Mutating a nanobody against a Comamonadaceae DUF6538 protein

The target is a DUF6538 domain-containing protein from Comamonadaceae, and the sequence may represent just one domain of it.

Target sequence: MNQATVTRFPGVHRRADSGIYQFGLRAPQDLLAHFPSGWAIRASLKTSDLKEANAKAKALHAEWSGMCNSS

Starting nanobody (VHH): QVQLVESGGGLVQAGGSLRLSCAASGNISRLDAMGWYRQTPGSQRELVATIRVRGGRFAGNTNYVDSVKGRFTISGDNAKNTVYLQMSSLKPEDTAVYYCNLFLRLRALGVDANYWGQGTQVTVSS

Folding the sequences together gives this model.
Amino acid sequence: MNQATVTRFPGVHRRADSGIYQFGLRAPQDLLAHFPSGWAIRASLKTSDLKEANAKAKALHAEWSGMCNSS
Amino acid sequence: QVQLVESGGGLVQAGGSLRLSCAASGNISRLDAMGWYRQTPGSQRELVATIRVRGGRFAGNTNYVDSVKGRFTISGDNAKNTVYLQMSSLKPEDTAVYYCNLFLRLRALGVDANYWGQGTQVTVSS
């Protein structure tokens, strides 16, 4: 019936002007000096479909998290 | 987590030389490149030089902005996880804050991720 109850993955935001989803992962507070924009990741997910946006965001998040844990 | 220590900046006369160093602590095996950017007040950071990293080792594939070709050389020391920028024939136009950069391209969507050093001032007097 409707898609209103589909949960957004944390950091997924829909742009009102286009309906295209973006993903933002804020830089950790203690690492802000290394991310002048304030974002560890900020990218268009290039889709208006929330399920696809969530899948893409999860993949980006997982890849980033794996790198941070390897340090 | 990765940390960067930059050094080697300072004041130098035109025609002189400096060597910048950027030591990365931690595991750099996932990086695609390291390099140097520079920035003057009111401008965006400008690429200066990069060196490719493959499997945690400096691969020797280097790239330079045209304005520094023949004057600057980027190199790496695998044992110290350190990249160097040898700067020769310096000009007043080279005056800037120089930032070490760690670059990787995330496989999901080919998204670029960057991790920046704190910067070191290079001042070239005429």

The site spans a helix and loop around target residues L31 to P36, a strand around A40 to S44, and the helical stretch from K56 to C68. The binder meets it mainly through CDR3, helped by framework residues Q1 and W116. Numbering runs sequentially along each chain, without an antibody scheme.

All structures and outcomes here come from computational prediction rather than measurement, and real binding may differ. Each mutant is made from, and compared with, the best design so far, called the working design.

1. Predicted affinity after V111P stands below that of the working design. In CDR3, the binder's V111 packs against target A43 and L60, whereas the mutant has no reliable pose. Proline removes a backbone NH and restricts the loop, which may hinder that packing. V111 stays.

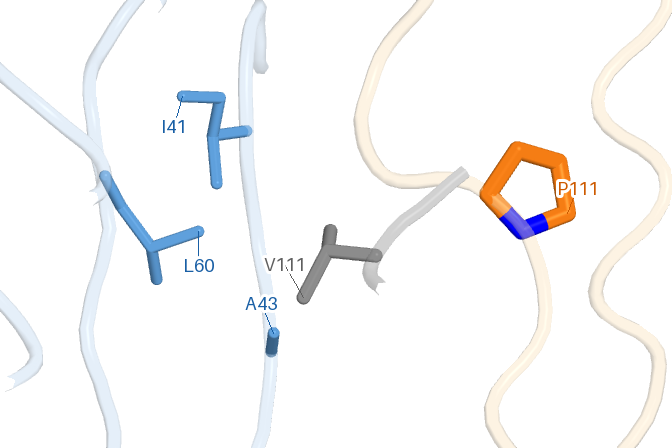
V111P overlaid on the earlier pose near target I41, A43 and L60, with the old side chain gray, the new one orange and target residues blue. The close-ups each come from a single predicted structure, whose polar contacts are dashed; the discussion ignores those that don't recur across predictions.

2. Once L106I is in the sequence, affinity is expected to be much lower. This CDR3 leucine lies against target I41, L60 and E63, and the isoleucine mutant cannot be placed with confidence. The two residues are equally large, so branching next to the backbone is the likely difficulty. L106 is retained.

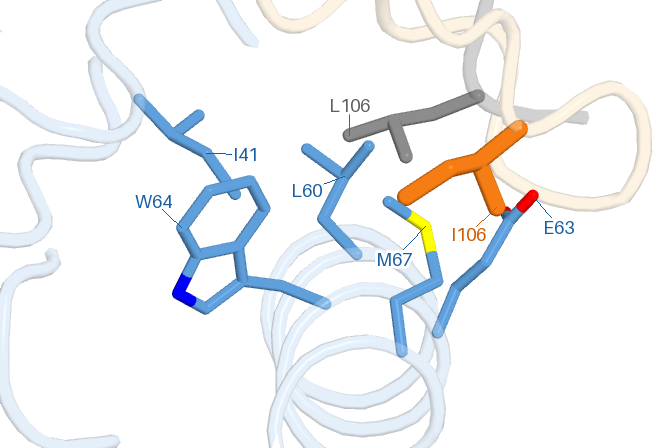
L106I overlaid on the earlier pose, with target I41, L60, E63, W64 and M67.

3. Predicted annotation for R105I: strongly affinity-reducing. R105 in CDR3 only grazes target E63, yet no dependable complex emerges without it. So faint a contact does not explain the loss, though arginine might offer favorable charge near the glutamate or support the loop. The mutation is dropped.

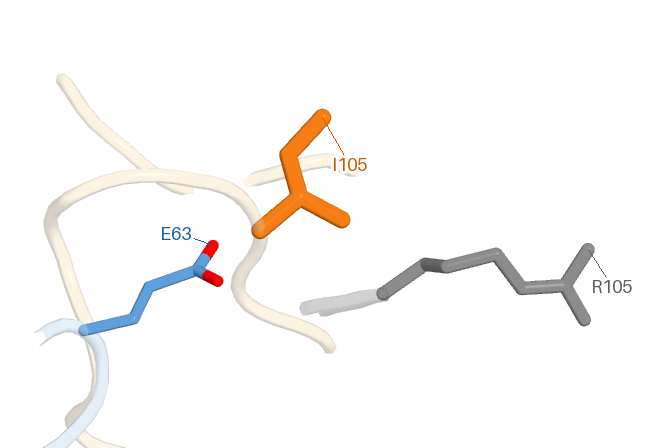
R105I overlaid on the earlier pose beside target E63.

4. Modelled affinity after L106V falls below that of the working design. Leucine's contacts with target I41, L60 and E63 give way to an uncertain pose. Valine is shorter but shares isoleucine's early branch, suggesting that hydrophobicity alone is insufficient here. Leucine stays.

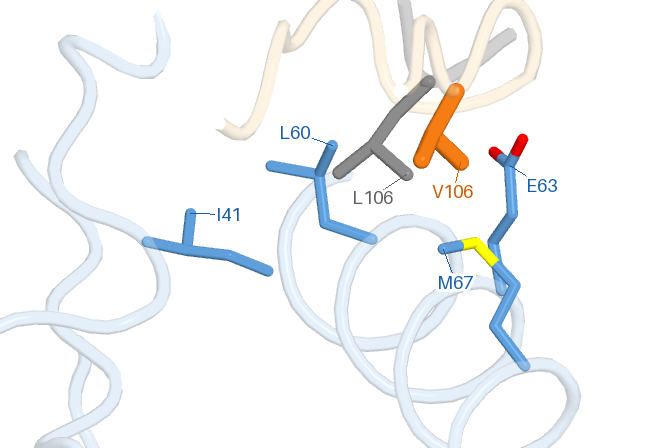
L106V overlaid on the earlier pose, with target I41, L60, E63 and M67.

5. With Y115D in place, predicted affinity is lower. Y115, at the end of CDR3, rests on target H34 and F35, and the mutant finds no convincing pose. A short, charged aspartate is probably a poor cover for these two rings. Y115 is kept.

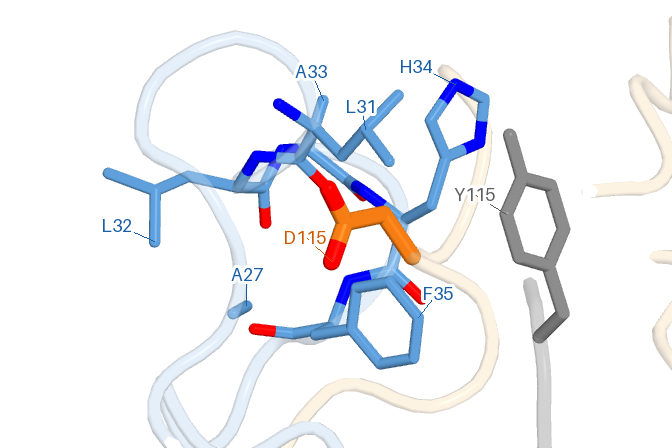
Y115D overlaid on the earlier pose near target L31, H34 and F35.

6. V111F is computed to be affinity-reducing. The valine's packing on target A43 and L60 is replaced by no trustworthy arrangement. Extra nonpolar bulk does not appear to help by itself, and the working design is unchanged.

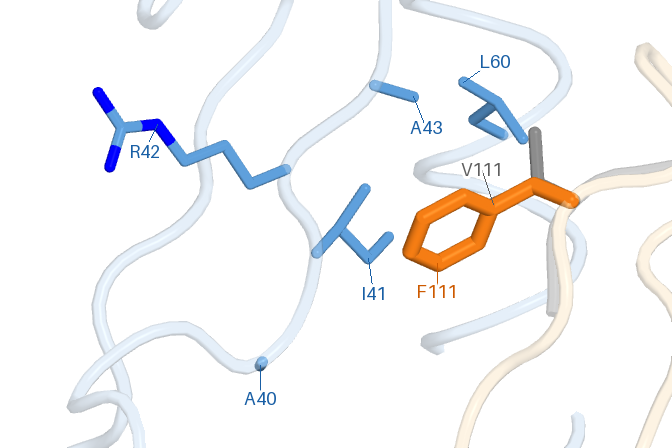
V111F with target A40, I41, R42, A43 and L60.

7. Predicted affinity after Y115L stands about level with that of the working design. Leucine packs against target H34 and F35 just as tyrosine does. Elsewhere, binder Q1 gains a hydrogen bond to target D30, while binder W116 loses its packing on target H34. Taken with the aspartate mutant, this suggests that the position needs nonpolar surface but not necessarily a ring. Tyrosine remains.

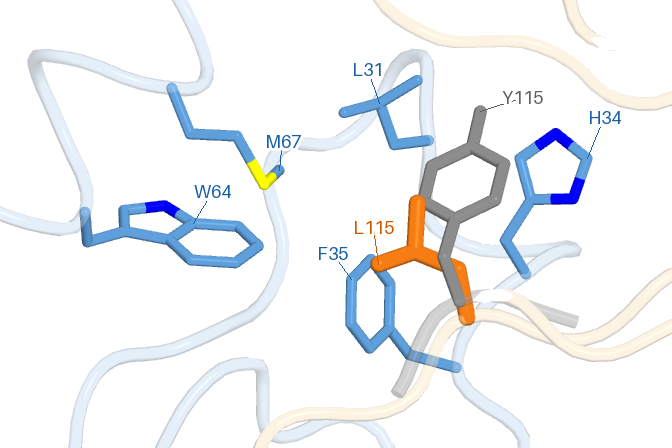
Y115L with target L31, H34, F35, W64 and M67.

8. Once L109Y is introduced, affinity is expected to be essentially unchanged. L109 in CDR3 touches target L45 and K56, while tyrosine keeps only K56. Binder L106 also picks up target M67. Either side chain can plausibly lie along the lysine's hydrocarbon stem, and the altered contacts may offset each other. The mutation is not carried forward.

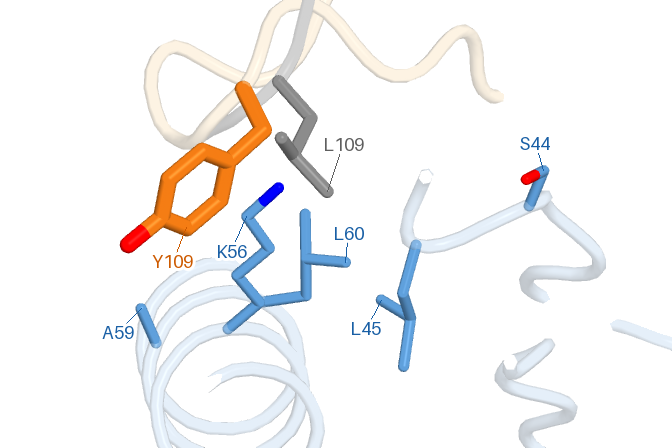
L109Y with target S44, L45, K56, A59 and L60.

9. Predicted annotation for L109E: affinity-reducing. Glutamate could in principle pair with target K56, but no well-defined pose replaces leucine's packing on that residue and target L45. Since tyrosine is tolerated, nonpolar contact seems to matter more here than opposite charge. L109 stays.

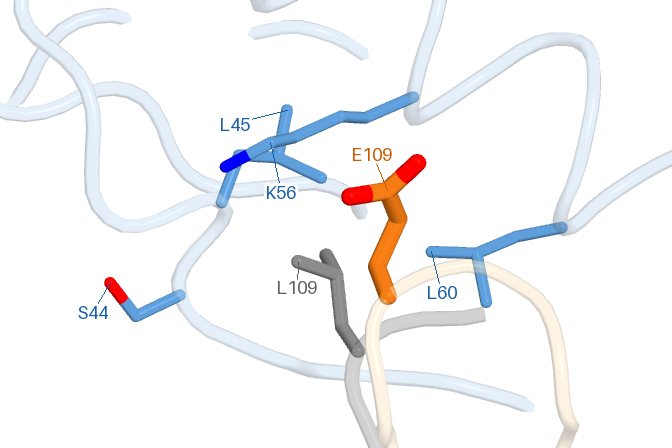
L109E with target S44, L45, K56 and L60.

10. Computed affinity after V111L sits below that of the working design. Valine contacts target A43 and L60, but the longer leucine leaves the binder's placement in doubt. As with phenylalanine, a larger, purely hydrophobic group seems not to fit usefully. The mutation is set aside.

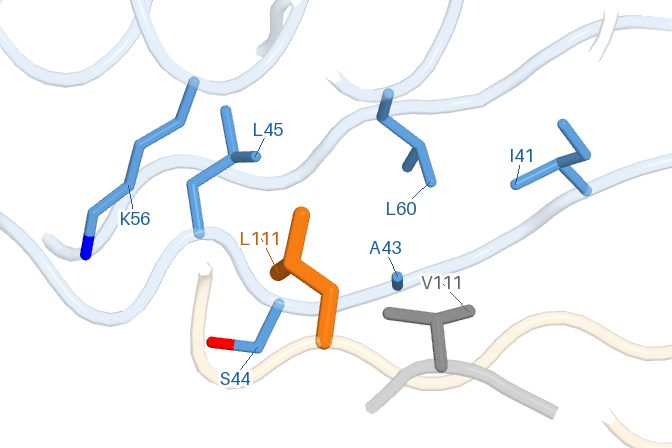
V111L with target I41, A43, L45, K56 and L60.

11. With V111Y in the sequence, predicted affinity is higher. Tyrosine keeps valine's contacts with target A43 and L60, extends to I41 and R42, and hydrogen-bonds to the R42 backbone. Binder L109 gains target L60, while binder L106 loses target I41. Phenylalanine differs only by the hydroxyl and fares worse, so that group probably secures the ring against the target strand. This mutant becomes the working design.

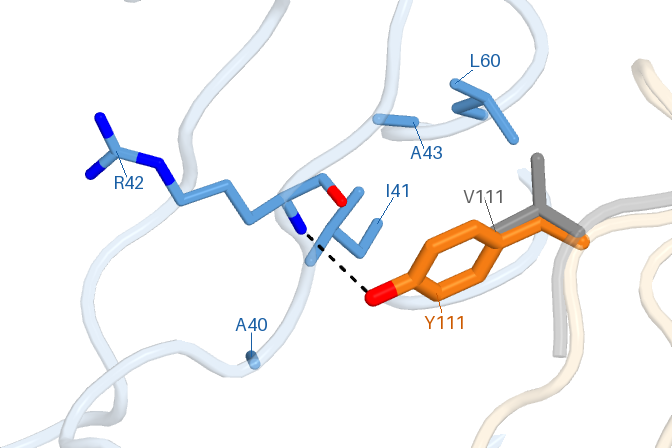
V111Y with target A40, I41, R42, A43 and L60.

12. N27H is modelled as strongly affinity-reducing. The binder's N27, in CDR1, makes only a glancing contact with target S71, and the histidine mutant has no credible pose. That contact says little about the cause, although a bulkier ring could disturb the shape of CDR1. N27 is retained.

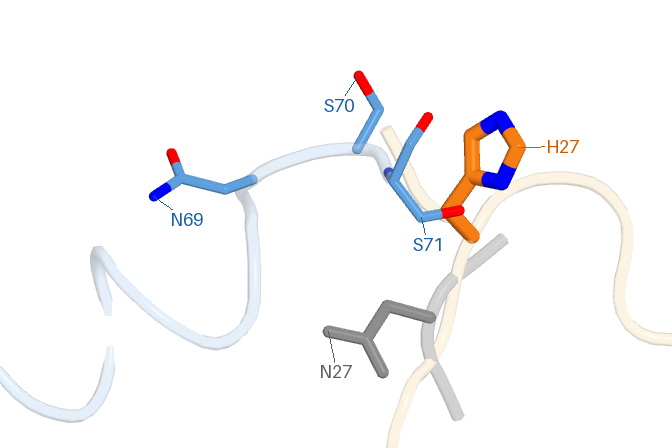
N27H overlaid on the earlier pose near target N69, S70 and S71.

13. Predicted affinity after R30Y stands far below that of the working design. The binder's R30, also in CDR1, just brushes target E63, and tyrosine yields no reliable complex. As with binder R105, removing a positive charge near this glutamate may be costly, but the contacts do not establish that. R30 stays.

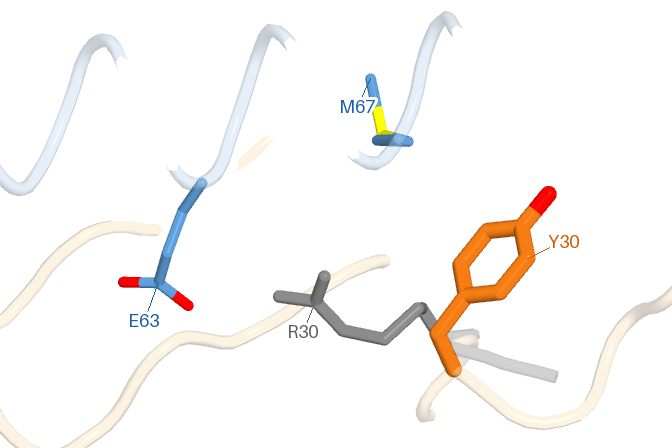
R30Y overlaid on the earlier pose, with target E63 and M67.

14. Once Y111W is made, affinity is expected to be much lower. Tyrosine lies against target I41, R42, A43 and L60 and bonds to the R42 backbone, whereas tryptophan cannot be confidently positioned. The indole is wider and holds its hydrogen-bond donor elsewhere, so it probably cannot reproduce this fit. Y111 is kept.

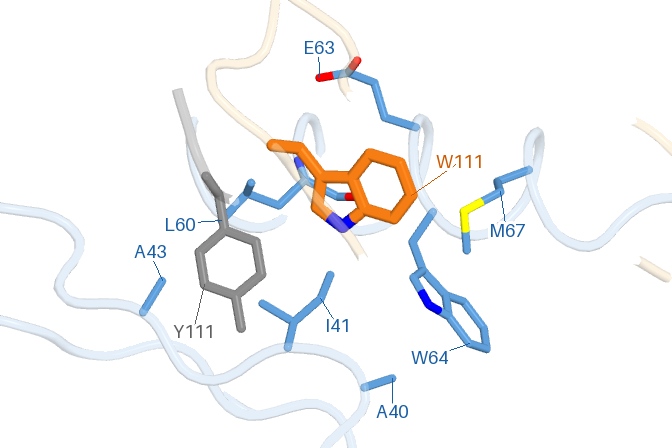
Y111W overlaid on the earlier pose, with target I41, A43, L60 and W64.

15. Predicted annotation for L104F: affinity-enhancing. Both the old and new CDR3 side chains pack against target M67, and binder L106 now reaches that methionine too. An aromatic face is a good partner for methionine's polarizable sulfur, and the two binder residues may enclose it more fully. L104F joins V111Y in the working design.

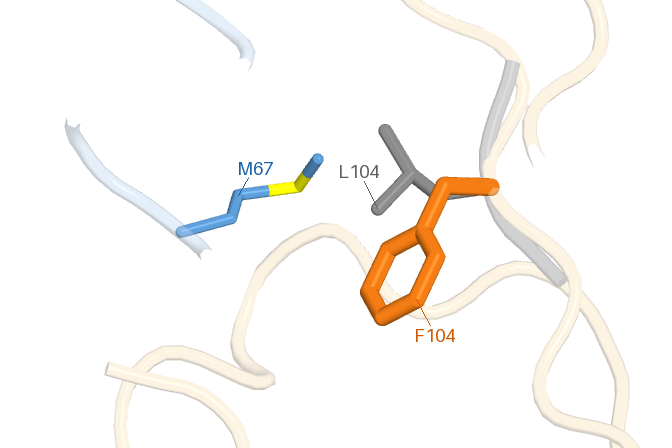
L104F beside target M67.

16. Modelled affinity after Y111D lies far below that of the working design. Tyrosine's packing on the target strand and L60, along with its bond to the R42 backbone, gives way to an unresolved pose. Aspartate is polar, but it likely lacks the reach and nonpolar surface needed here. Tyrosine stays.

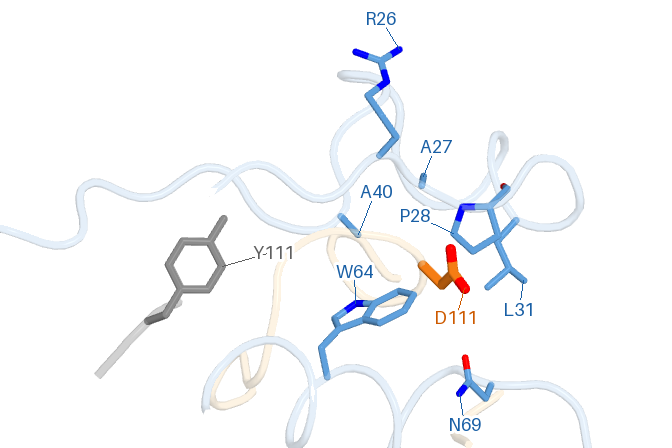
Y111D overlaid on the earlier pose, with target R26, A27, P28, L31, A40 and W64.

17. With L106T in place, predicted affinity is much lower. In the working design L106 now contacts target E63 and M67, and the threonine mutant has no dependable pose. Threonine adds polarity and, like isoleucine and valine, branches at the beta carbon. That shared shape may suit this part of the loop poorly. L106 is retained.

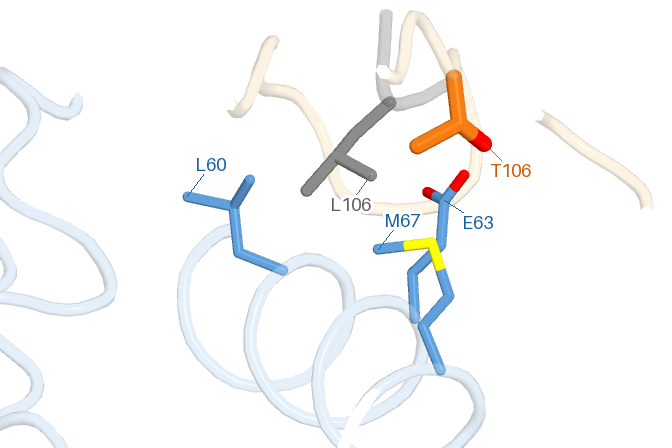
L106T overlaid on the earlier pose near target L60, E63 and M67.

18. A113V is computed to be affinity-enhancing. A113 in CDR3 has no consistent contact with the target, while valine reaches target F35. Its two added methyl groups plausibly fill space beside the ring, apparently outweighing the contact that binder Y111 loses with target L60. The working design takes on A113V.

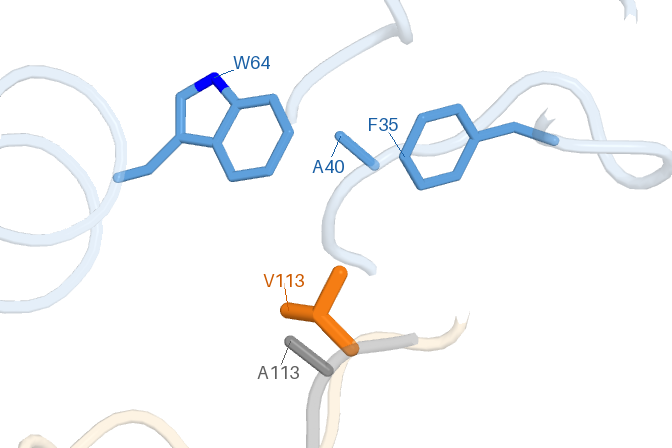
A113V with target F35, A40 and W64.

19. Predicted affinity after N114D stands above that of the working design. Asparagine and aspartate at this CDR3 position both make only marginal contact with target H34 and F35, so direct contacts do not account for the gain. The changes appear elsewhere: binder Q1 packs against target S70, and binder V2 both packs on target M67 and forms a backbone-to-backbone hydrogen bond with it. Binder R30 loses a contact with target M67. The new charge may act indirectly, by adjusting the loop or how the nanobody sits. N114D is carried forward.

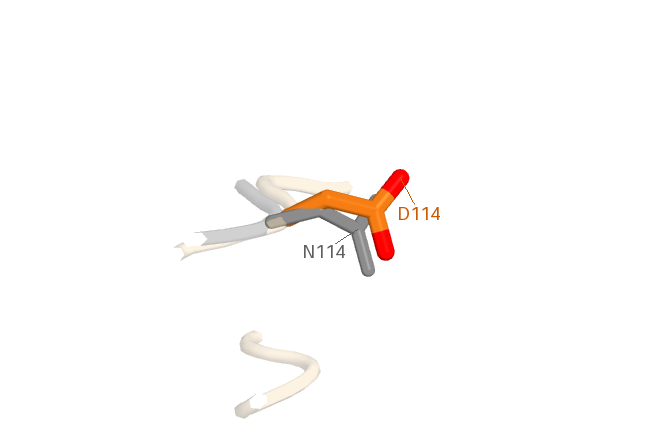
N114D, with no target residue close enough to be drawn.

The best design overall carries L104F+V111Y+A113V+N114D. Its predicted affinity is far above that of the starting nanobody, and its interface is modelled with confidence.

Final sequence: QVQLVESGGGLVQAGGSLRLSCAASGNISRLDAMGWYRQTPGSQRELVATIRVRGGRFAGNTNYVDSVKGRFTISGDNAKNTVYLQMSSLKPEDTAVYYCNLFFRLRALGYDVDYWGQGTQVTVSS

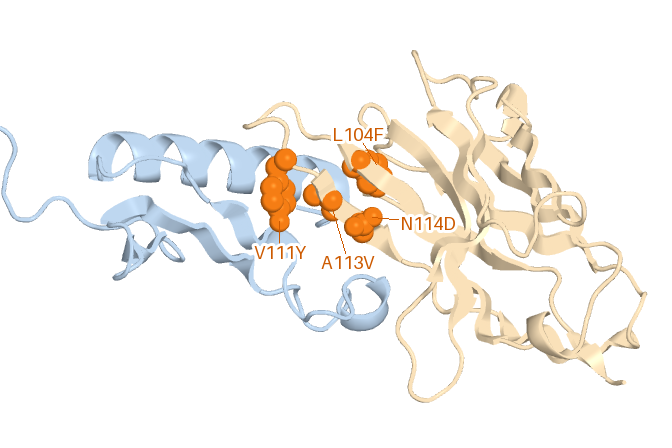
The final complex, with the target pale blue, the binder pale orange and side chains that differ from the start as orange spheres.

For this target, the predictions favor a largely hydrophobic CDR3 held in place by hydrogen bonds that involve backbone atoms. Tyrosine is preferred at binder position 111, where in the final complex it covers target I41, R42, A43 and L60 and bonds to the R42 backbone. Along the target helix, binder F104 and L106 meet M67, the backbones of binder R107 and A108 bond to E63, and leucine or tyrosine at binder position 109 lies against K56.

Around target H34 and F35, the models favor valine at binder position 113 and tyrosine or leucine at 115, with binder W116 bonding to H34 through its backbone and packing on H34 and P36. Aspartate is preferred to asparagine at binder position 114, probably for indirect reasons. Binder Q1, V2 and N27 complete the interface at target G66, M67 and S70.

The predictions argue against acidic residues at binder packing positions 109, 111 and 115, against beta-branched residues at 106, and against proline, leucine, phenylalanine or tryptophan at 111. They also favor keeping binder N27, R30 and R105: each has only a faint target contact when mutated, yet the one replacement tried at each brings a large predicted loss.